The target is a plasmid stabilization system protein from Gammaproteobacteria.

Target sequence: MPSYIFSKKAEADLAEIYRYGFVNFGERQADEYAESLKEKCQCLSENPLLYRERDEFNPPVRIGYHGKHLIIYTITS

Starting minibinder sequence: QLLDFLFSQASSNYSAYYMLKKFLELSPEAKKRYIRKLKNAIKSVAEEAKKNSPKLVIGILPPPSPDDDDDDDDDFFYDDDDFFFFFYDDQ

Predicted complex (target, then binder):
């Protein structure tokens, strides 16, 4: 059972990124990116306080990083 | 907001540096569209968090890209090393 979920916008964006990678670089590279992102999200769920909350944004969110993407997250519990 | 965050992180984080560089290259209209994309990503995370009780709700913000060219400079799909091949990472 996952300890995290993606927002609806993130699900759509990830599908686009996967399709782009598949078409331009092949299935192996697309699968590797998807797997590495899953691992990052899992690690983040195990240490959710790794990045501090940023009040530069409204509502405040926490900002992590994976590759050239920002990971925007919030703790619900 | 975004620029303050990116400037504060760019000297110590490649993802932030890359994103700042790409953002500054955008036209004024493209900058505005990207800021709207950021606001929508944050909103989507916040809305999902209200509906669910998982430990984390996660959103993704891709780097800026121009929206005006079919041959665009989409360089977040290159890598810099054969034995560290990542679509979106060129450490």
């Amino acid at each position: 059972m996952p300890s995290y979920i993606f927002s609806k916008k993130a699900e759509a964006d990830l599908a686009e990124i996967y399709r782009y990678g598949f078409v331009n670089f092949g299935e192996r590279q697309a699968d590797e990116y998807a797997e590495s992102l899953k691992e990052k999200c899992q690690c983040l769920s195990e240490n959710p306080l790794l990045y501090r909350e940023r009040d530069e944004f409204n509502p405040p969110v926490r900002i992590g990083y994976h590759g050239k993407h920002l990971i925007i997250y919030t703790i619900t519990s | 907001q975004l620029l303050d965050f990116l400037f504060s992180q760019a000297s110590s984080n490649y993802s932030a540096y890359y994103m700042l560089k790409k953002f500054l290259e955008l036209s004024p209209e493209a900058k505005k569209r990207y800021i709207r994309k950021l606001k929508n990503a944050i909103k989507s995370v916040a809305e999902e968090a209200k509906k669910n009780s998982p430990k984390l709700v996660i959103g993704i913000l891709p780097p800026p890209s121009p929206d005006d060219d079919d041959d665009d400079d989409d360089d977040f799909f290159y890598d810099d090393d054969d034995f560290f091949f990542f679509f979106y990472d060129d450490q």

All structures and shifts in binding described here are computed predictions, not measurements.

The predicted outcome of the binder change I58->V is no real difference in binding. Like isoleucine, valine at this strand position rests against target Y4, F6 and C41 and makes backbone hydrogen bonds with target I5 and S7. Both are beta-branched residues suited to a strand, and the extra carbon seems dispensable. The starting design remains the parent sequence, the one from which the next candidate is made.

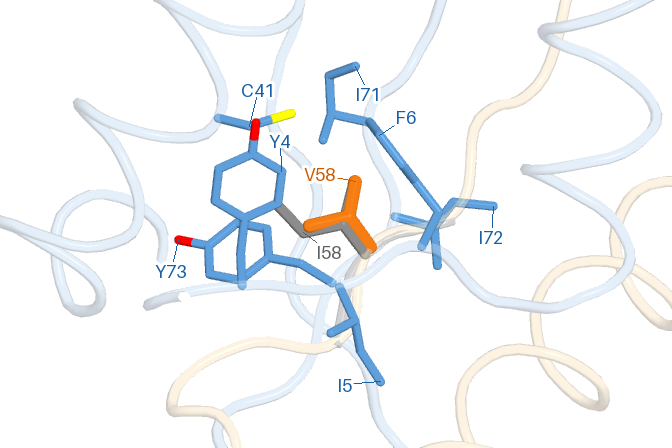
I58->V beside target Y4, F6 and C41, with the old side chain gray, the new one orange and target residues blue. Dashes in these pictures mark polar contacts in a single prediction; a bond that most other predictions lack is treated as absent in the text.

With P54->G, modelled affinity for the target increases. The loop proline lies against target I5 and hydrogen-bonds through its backbone to target T76. Glycine gives up the I5 contact and pairs with the main chain of T76, taking over that role from binder K55. Its greater conformational freedom may ease the chain's entry into the adjoining strand. This candidate becomes the parent sequence.

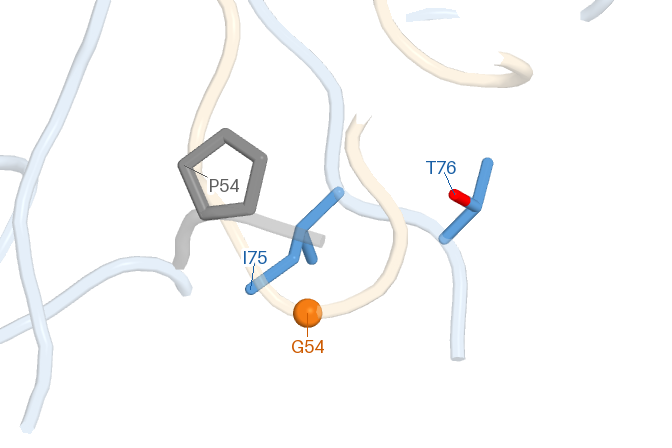
P54->G near target I75 and T76, with the old binder laid onto the new pose.

E48->Q + S53->A + L61->M appears to have no effect on predicted binding. Helix position 48 keeps its contact with target S7 but leaves I5, and alanine in the loop loses the serine's hydrogen bond to the target S77 backbone. Methionine preserves strand pairing with target L70 while its side chain shifts to target I72. These differences may be minor or may cancel, and none is kept.

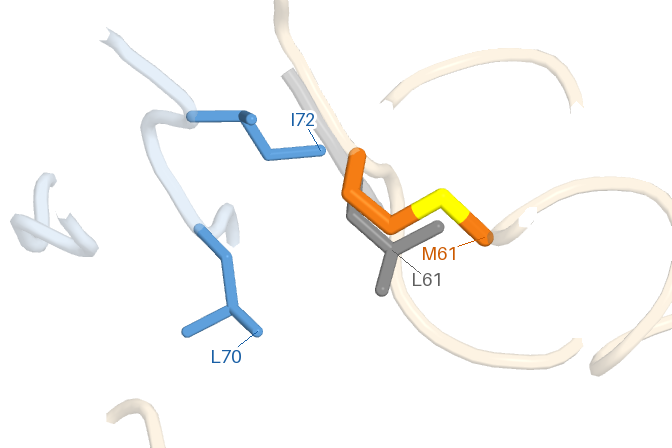
L61->M beside target L70 and I72.

I42->W + F76->E + D80->Y + F87->N seems to diminish computed affinity. Helical I42 fits among target F57, P59, V61 and I72, whereas tryptophan retains only F57 and V61, perhaps being too bulky to settle there. In the binder's C-terminal region, positions 76, 80 and 87 let go of target D13, Y20 and the Q29 and Y33 pair, respectively. Any of these losses could contribute, and the parent sequence stands.

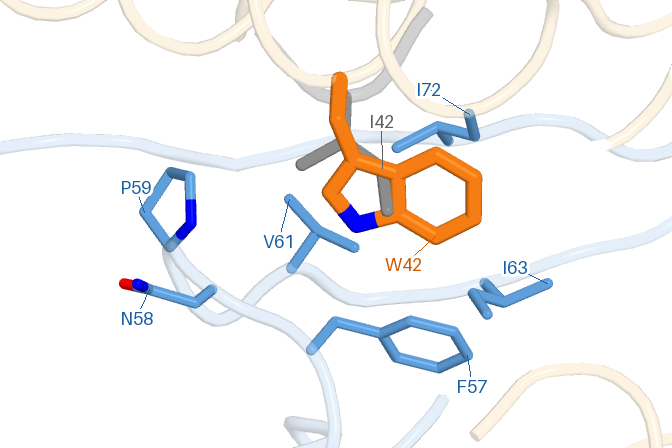
I42->W among target F57, P59, V61 and I72.

Set against the parent sequence, the S15->T + D74->I + F83->Y + F87->Y candidate is predicted to bind better. Threonine at helix position 15 preserves the hydrogen bond to the target G67 backbone and the contact with target Y65, and also reaches target K68, plausibly through its added methyl group. None of the other new residues holds a steady contact, although binder F83 and F87 both did. Elsewhere, binder Q9 gains a hydrogen bond to target R54. The credit cannot be divided, and all four changes are carried forward.

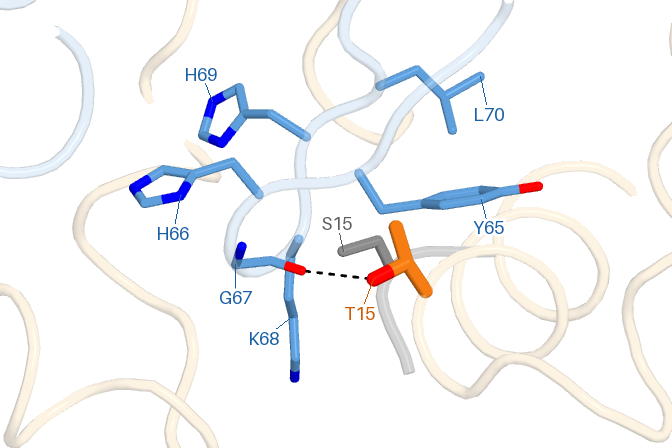
S15->T beside target Y65, G67 and K68.

The outcome of Y18->Q + V57->M + F85->V is a large loss of predicted binding. Glutamine abandons the contact that helical Y18 makes with target K68. Methionine keeps the strand's contacts with target I5, S7 and T74, but nearby binder G54 loses its backbone bond to target T76. Binder V85 only grazes target G67. Removing the ring and unsettling the strand are both plausible causes, and the candidate is set aside.

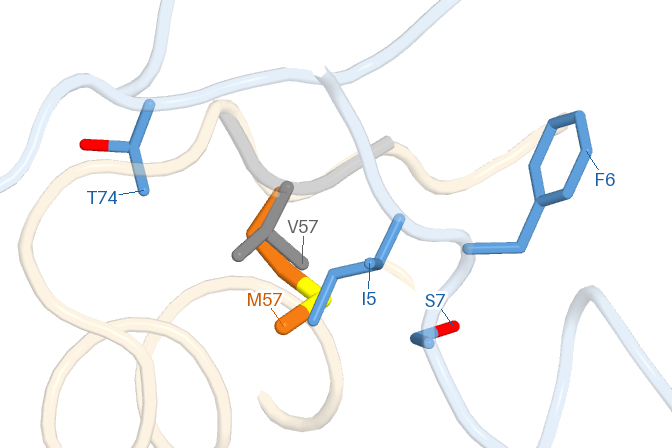
V57->M beside target I5, S7 and T74.

With Q1->S + I58->V + F84->Y, affinity is expected to increase. The binder's first residue, previously just brushing target E56 and F57, now forms a backbone hydrogen bond with E56. Binder V58 keeps the isoleucine's contacts and position 84 stays unengaged, while binder S53 and L56 gain hydrogen bonds to the backbone of target S77 and S3. Since I58->V alone was neutral in an earlier parent, the new N-terminal bond is an attractive but unproven explanation. This candidate becomes the parent sequence.

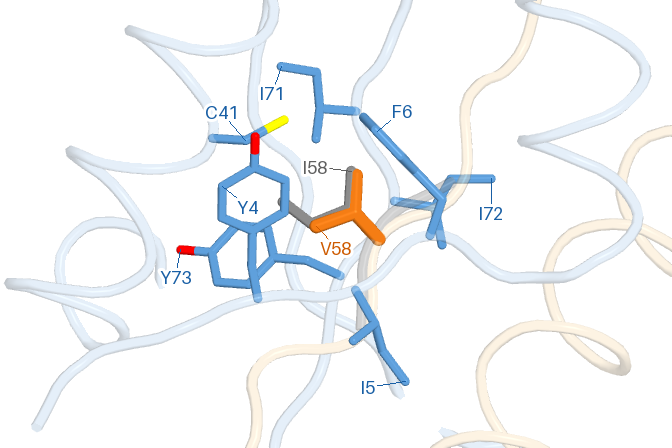
I58->V among target Y4, F6, C41 and Y73.

S1->P + S44->A + D79->S appears to impair modelled binding. Proline still touches target E56, but without the backbone hydrogen bond. Alanine at helix position 44 has no hydroxyl to offer target S7 and leans on target K9 instead, while loop position 79 loses a faint contact with target K68. Either missing hydrogen bond might account for the decline, and the changes are dropped.

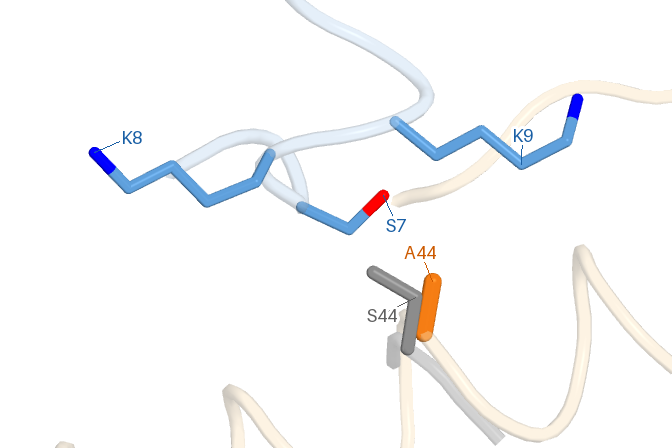
S44->A beside target S7, K8 and K9.

Q9->E + G59->E + F85->D seems to lower predicted affinity. Helical E9 forms a salt bridge with target R54 and keeps the hydrogen bond to target Y65, and position 85 remains out of contact. In the strand, E59 retains its pairing with target I72 and adds hydrogen bonds to target S7 and A10, but brings its carboxylate close to target D13. Repulsion there may outweigh the new polar contacts, though the changes are not tested separately. The parent sequence is retained.

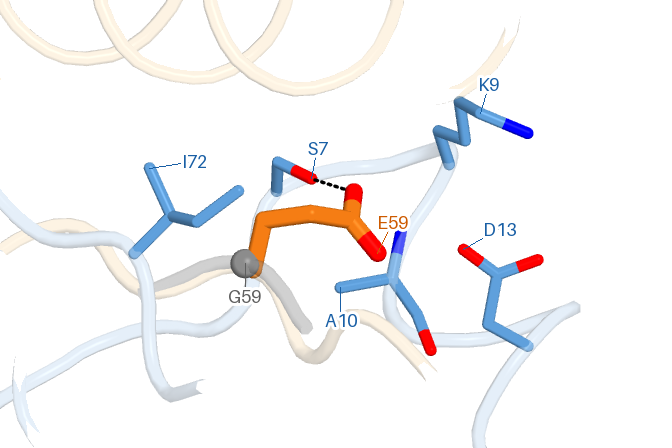
G59->E near target S7, A10, D13 and I72.

The F76->L + F77->I + D79->Y + Q91->V candidate is judged equivalent to the parent sequence in computed binding. The two loop phenylalanines lie against target I17, with F77 also meeting target Y33. Their smaller replacements move toward target K68 and H69, while binder Y78 picks up Y33. Positions 79 and 91 make little contact either way. The loop appears able to trade one arrangement for another, and the changes are not adopted.

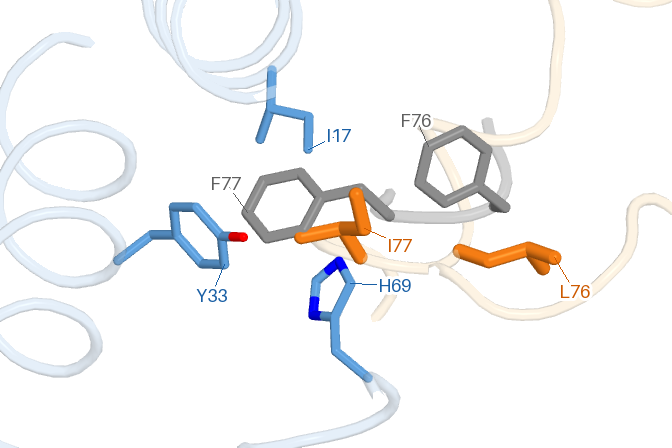
F76->L + F77->I with target I17, Y33 and H69.

The outcome of S44->R + D75->Y + F86->S is no real change in predicted binding. Arginine exchanges the hydrogen bond to target S7 for contact with target K9. Binder Y75 replaces binder I74 against target Y20, and position 86 has no lasting partner before or after. The S7 bond thus looks expendable, which casts some suspicion on S1->P in the earlier candidate containing S44->A. The parent sequence stays.

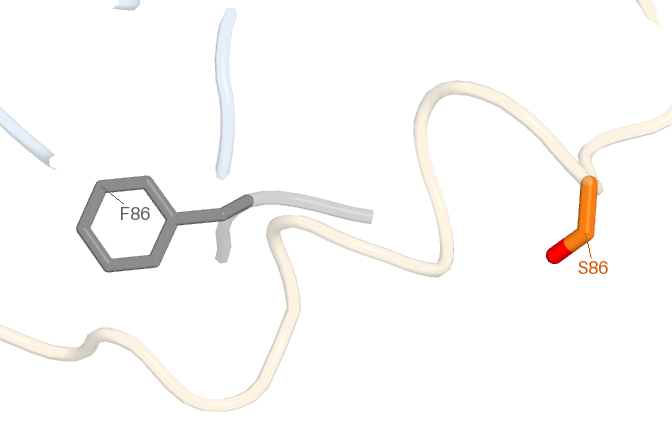
F86->S with the old binder laid onto the new pose and no target residue near enough to draw.

With F85->S, modelled affinity stays put. Neither residue at this site in the last helix engages the target steadily, so removing the ring presumably costs little. Binder D75 and Y78 find hydrogen bonds to target Y20 and I17 without evident net benefit, and the change is left behind.

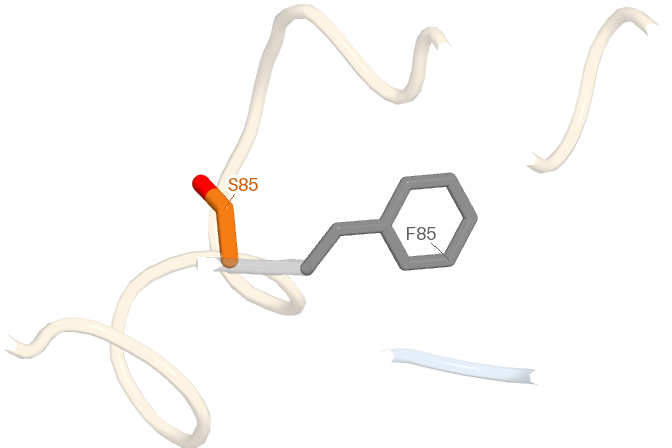
F85->S with the old binder overlaid on the new pose, too far from the target for any of its residues to appear.

Y18->F appears to have no effect on computed binding. Phenylalanine lies against target K68 just as tyrosine does, suggesting that this contact depends on the ring, which suits the hydrocarbon part of a lysine, and not on the hydroxyl. That fits the loss of the contact with glutamine. The parent sequence keeps its tyrosine.

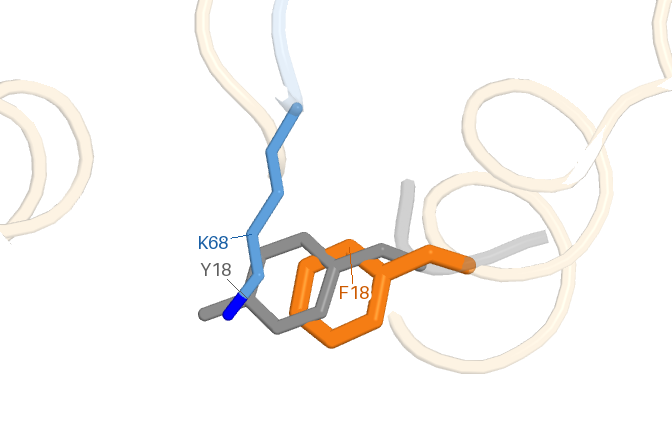
Y18->F beside target K68.

P63->Y seems to diminish predicted affinity. Just beyond the binder's strand, tyrosine maintains contact with target K68 and even adds a backbone hydrogen bond to it, but at the strand's other end binder L56 loses its bond to target S3. The local contacts do not explain the decline, though proline's rigidity may help hold the strand in place. Proline stays.

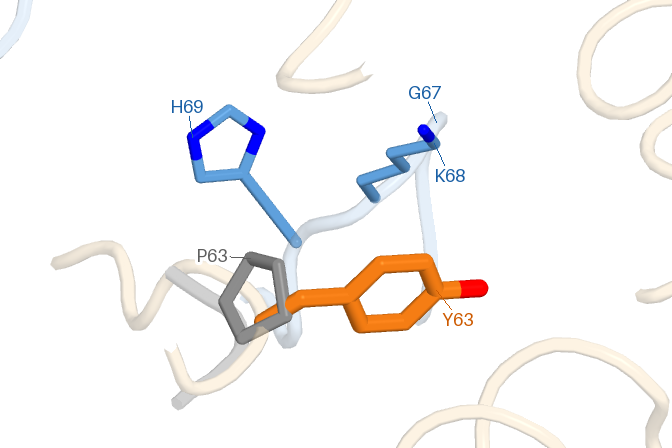
P63->Y beside target G67, K68 and H69.

Compared with the parent sequence, E48->A + K50->P + F86->L is predicted to bind about equally well. Helix positions 48 and 50 give up a contact with target I5 and a glancing one with target T76, and position 86 remains free. Even proline, usually disruptive in a helix, is tolerated, perhaps because it falls near the helix's end. The candidate is not taken forward.

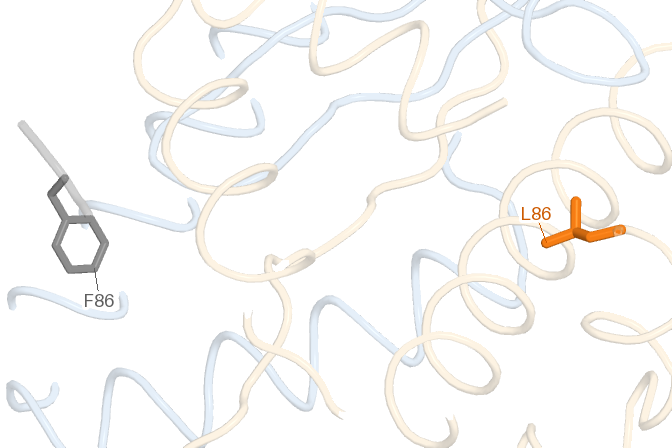
F86->L with the old binder superposed on the new pose and no target residue within drawing distance.

The outcome of S1->F + L38->Y + L61->F + Y88->E is a large loss of modelled binding. The N-terminal backbone bond to target E56 disappears, as does the contact of binder F5 with that residue. Helical Y38 still meets target F57, strand residue F61 still pairs with target L70, and position 88 stays unengaged. Binder V45 and E48, however, come away from target T74 and I5. The larger rings may shift the binder's helices, compounding the lost bond. None of these changes is kept.

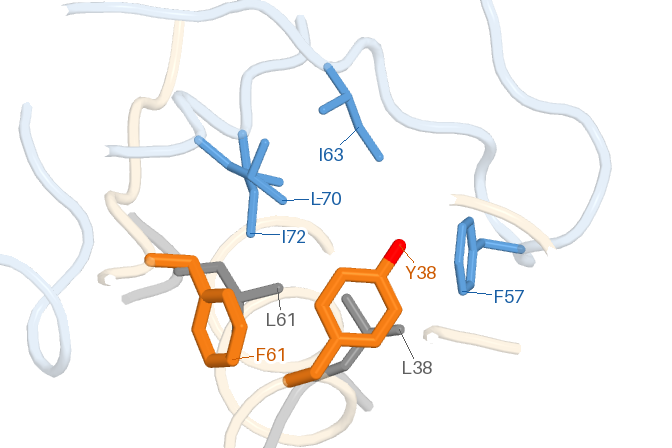
L61->F + L38->Y among target F57, I63, L70 and I72.

With Q9->M + G54->W + F85->E, affinity is expected to decrease. Methionine cannot reproduce the glutamine's hydrogen bonds to target R54 and Y65 and scarcely reaches either. Tryptophan keeps a backbone hydrogen bond to target T76 but loses glycine's pairing with its main chain, and position 85 still has no steady partner. Lost polar contacts and a less pliable loop could both matter. The parent sequence is unchanged.

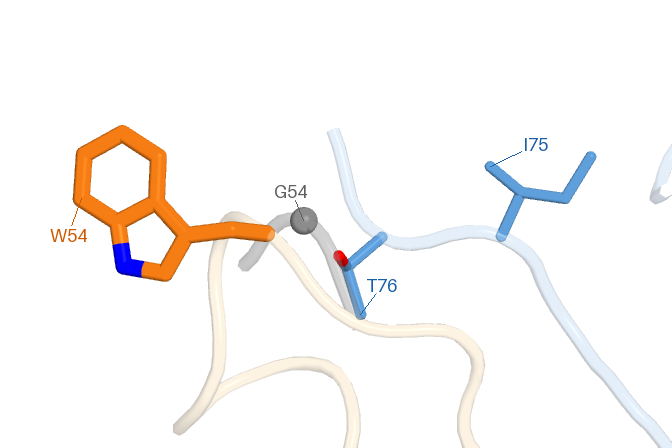
G54->W beside target I75 and T76.

N13->M appears to impair predicted binding. Asparagine, in the loop between the binder's first two helices, sits against target Y65, which methionine only skims. Binder Q9 also loses its hydrogen bond to Y65, and binder S1 its bond to target E56. The short polar residue may support a turn that positions the first helix, and it is retained.

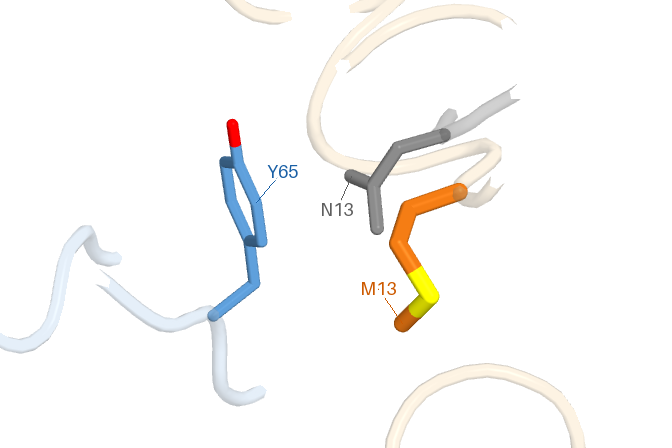
N13->M beside target Y65.

The best design overall is the candidate made by Q1->S + I58->V + F84->Y, which also inherits P54->G and S15->T + D74->I + F83->Y + F87->Y. It is predicted to bind far better than the starting design, and its interface is modelled with confidence.

Final sequence: SLLDFLFSQASSNYTAYYMLKKFLELSPEAKKRYIRKLKNAIKSVAEEAKKNSGKLVVGILPPPSPDDDDDDDIDFFYDDDDYYFFYYDDQ

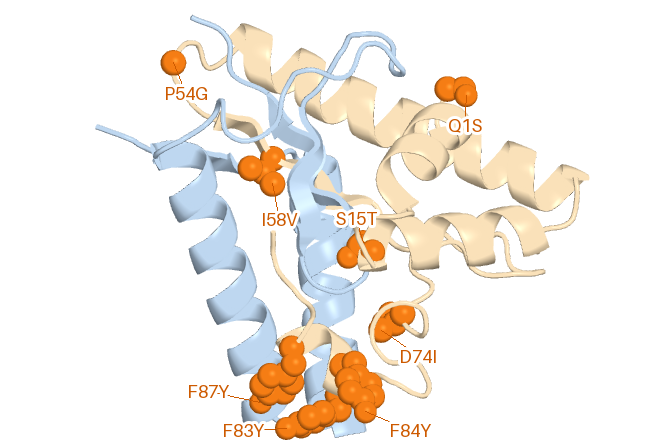
The whole final complex, with the target pale blue, the binder pale orange and side chains that differ from the start shown as orange spheres.

The predictions favor a binder built around a strand, residues 56 to 61, whose backbone pairs with target S3, I5 and S7 on one side and L70, I72 and T74 on the other. Its side chains are mostly aliphatic, with valine or isoleucine serving equally at 58 and glycine at 59, near target D13. Glycine at 54 before the strand and proline at 63 after it are each supported by a change made alone.

Around the strand, the favored binder places F5, L38 and I42 on the hydrophobic surface surrounding target F57. It meets target R54, Y65, G67 and K68 with hydrogen-bonding glutamine at 9, asparagine at 13, a small hydroxyl-bearing residue at 15 and an aromatic ring at 18, while serine at 1 bonds to the target E56 backbone. Of these, only positions 13 and 18 are tested singly. Binder positions 44 and 48 and much of the C-terminal region are more forgiving, although the loop at 74 to 78 does cover target I17, Y20 and Y33.

The predictions disfavor methionine at binder position 13 and tyrosine at 63. With less certainty, because these changes come in groups, they also argue against large aromatics at 38, 42, 54 and 61, methionine at 57, an acid at 59, and replacing S1, Q9 or the ring at 18. Extra hydrogen bonds do not by themselves improve modelled binding, so each is best weighed against the charge it brings and the contacts it displaces.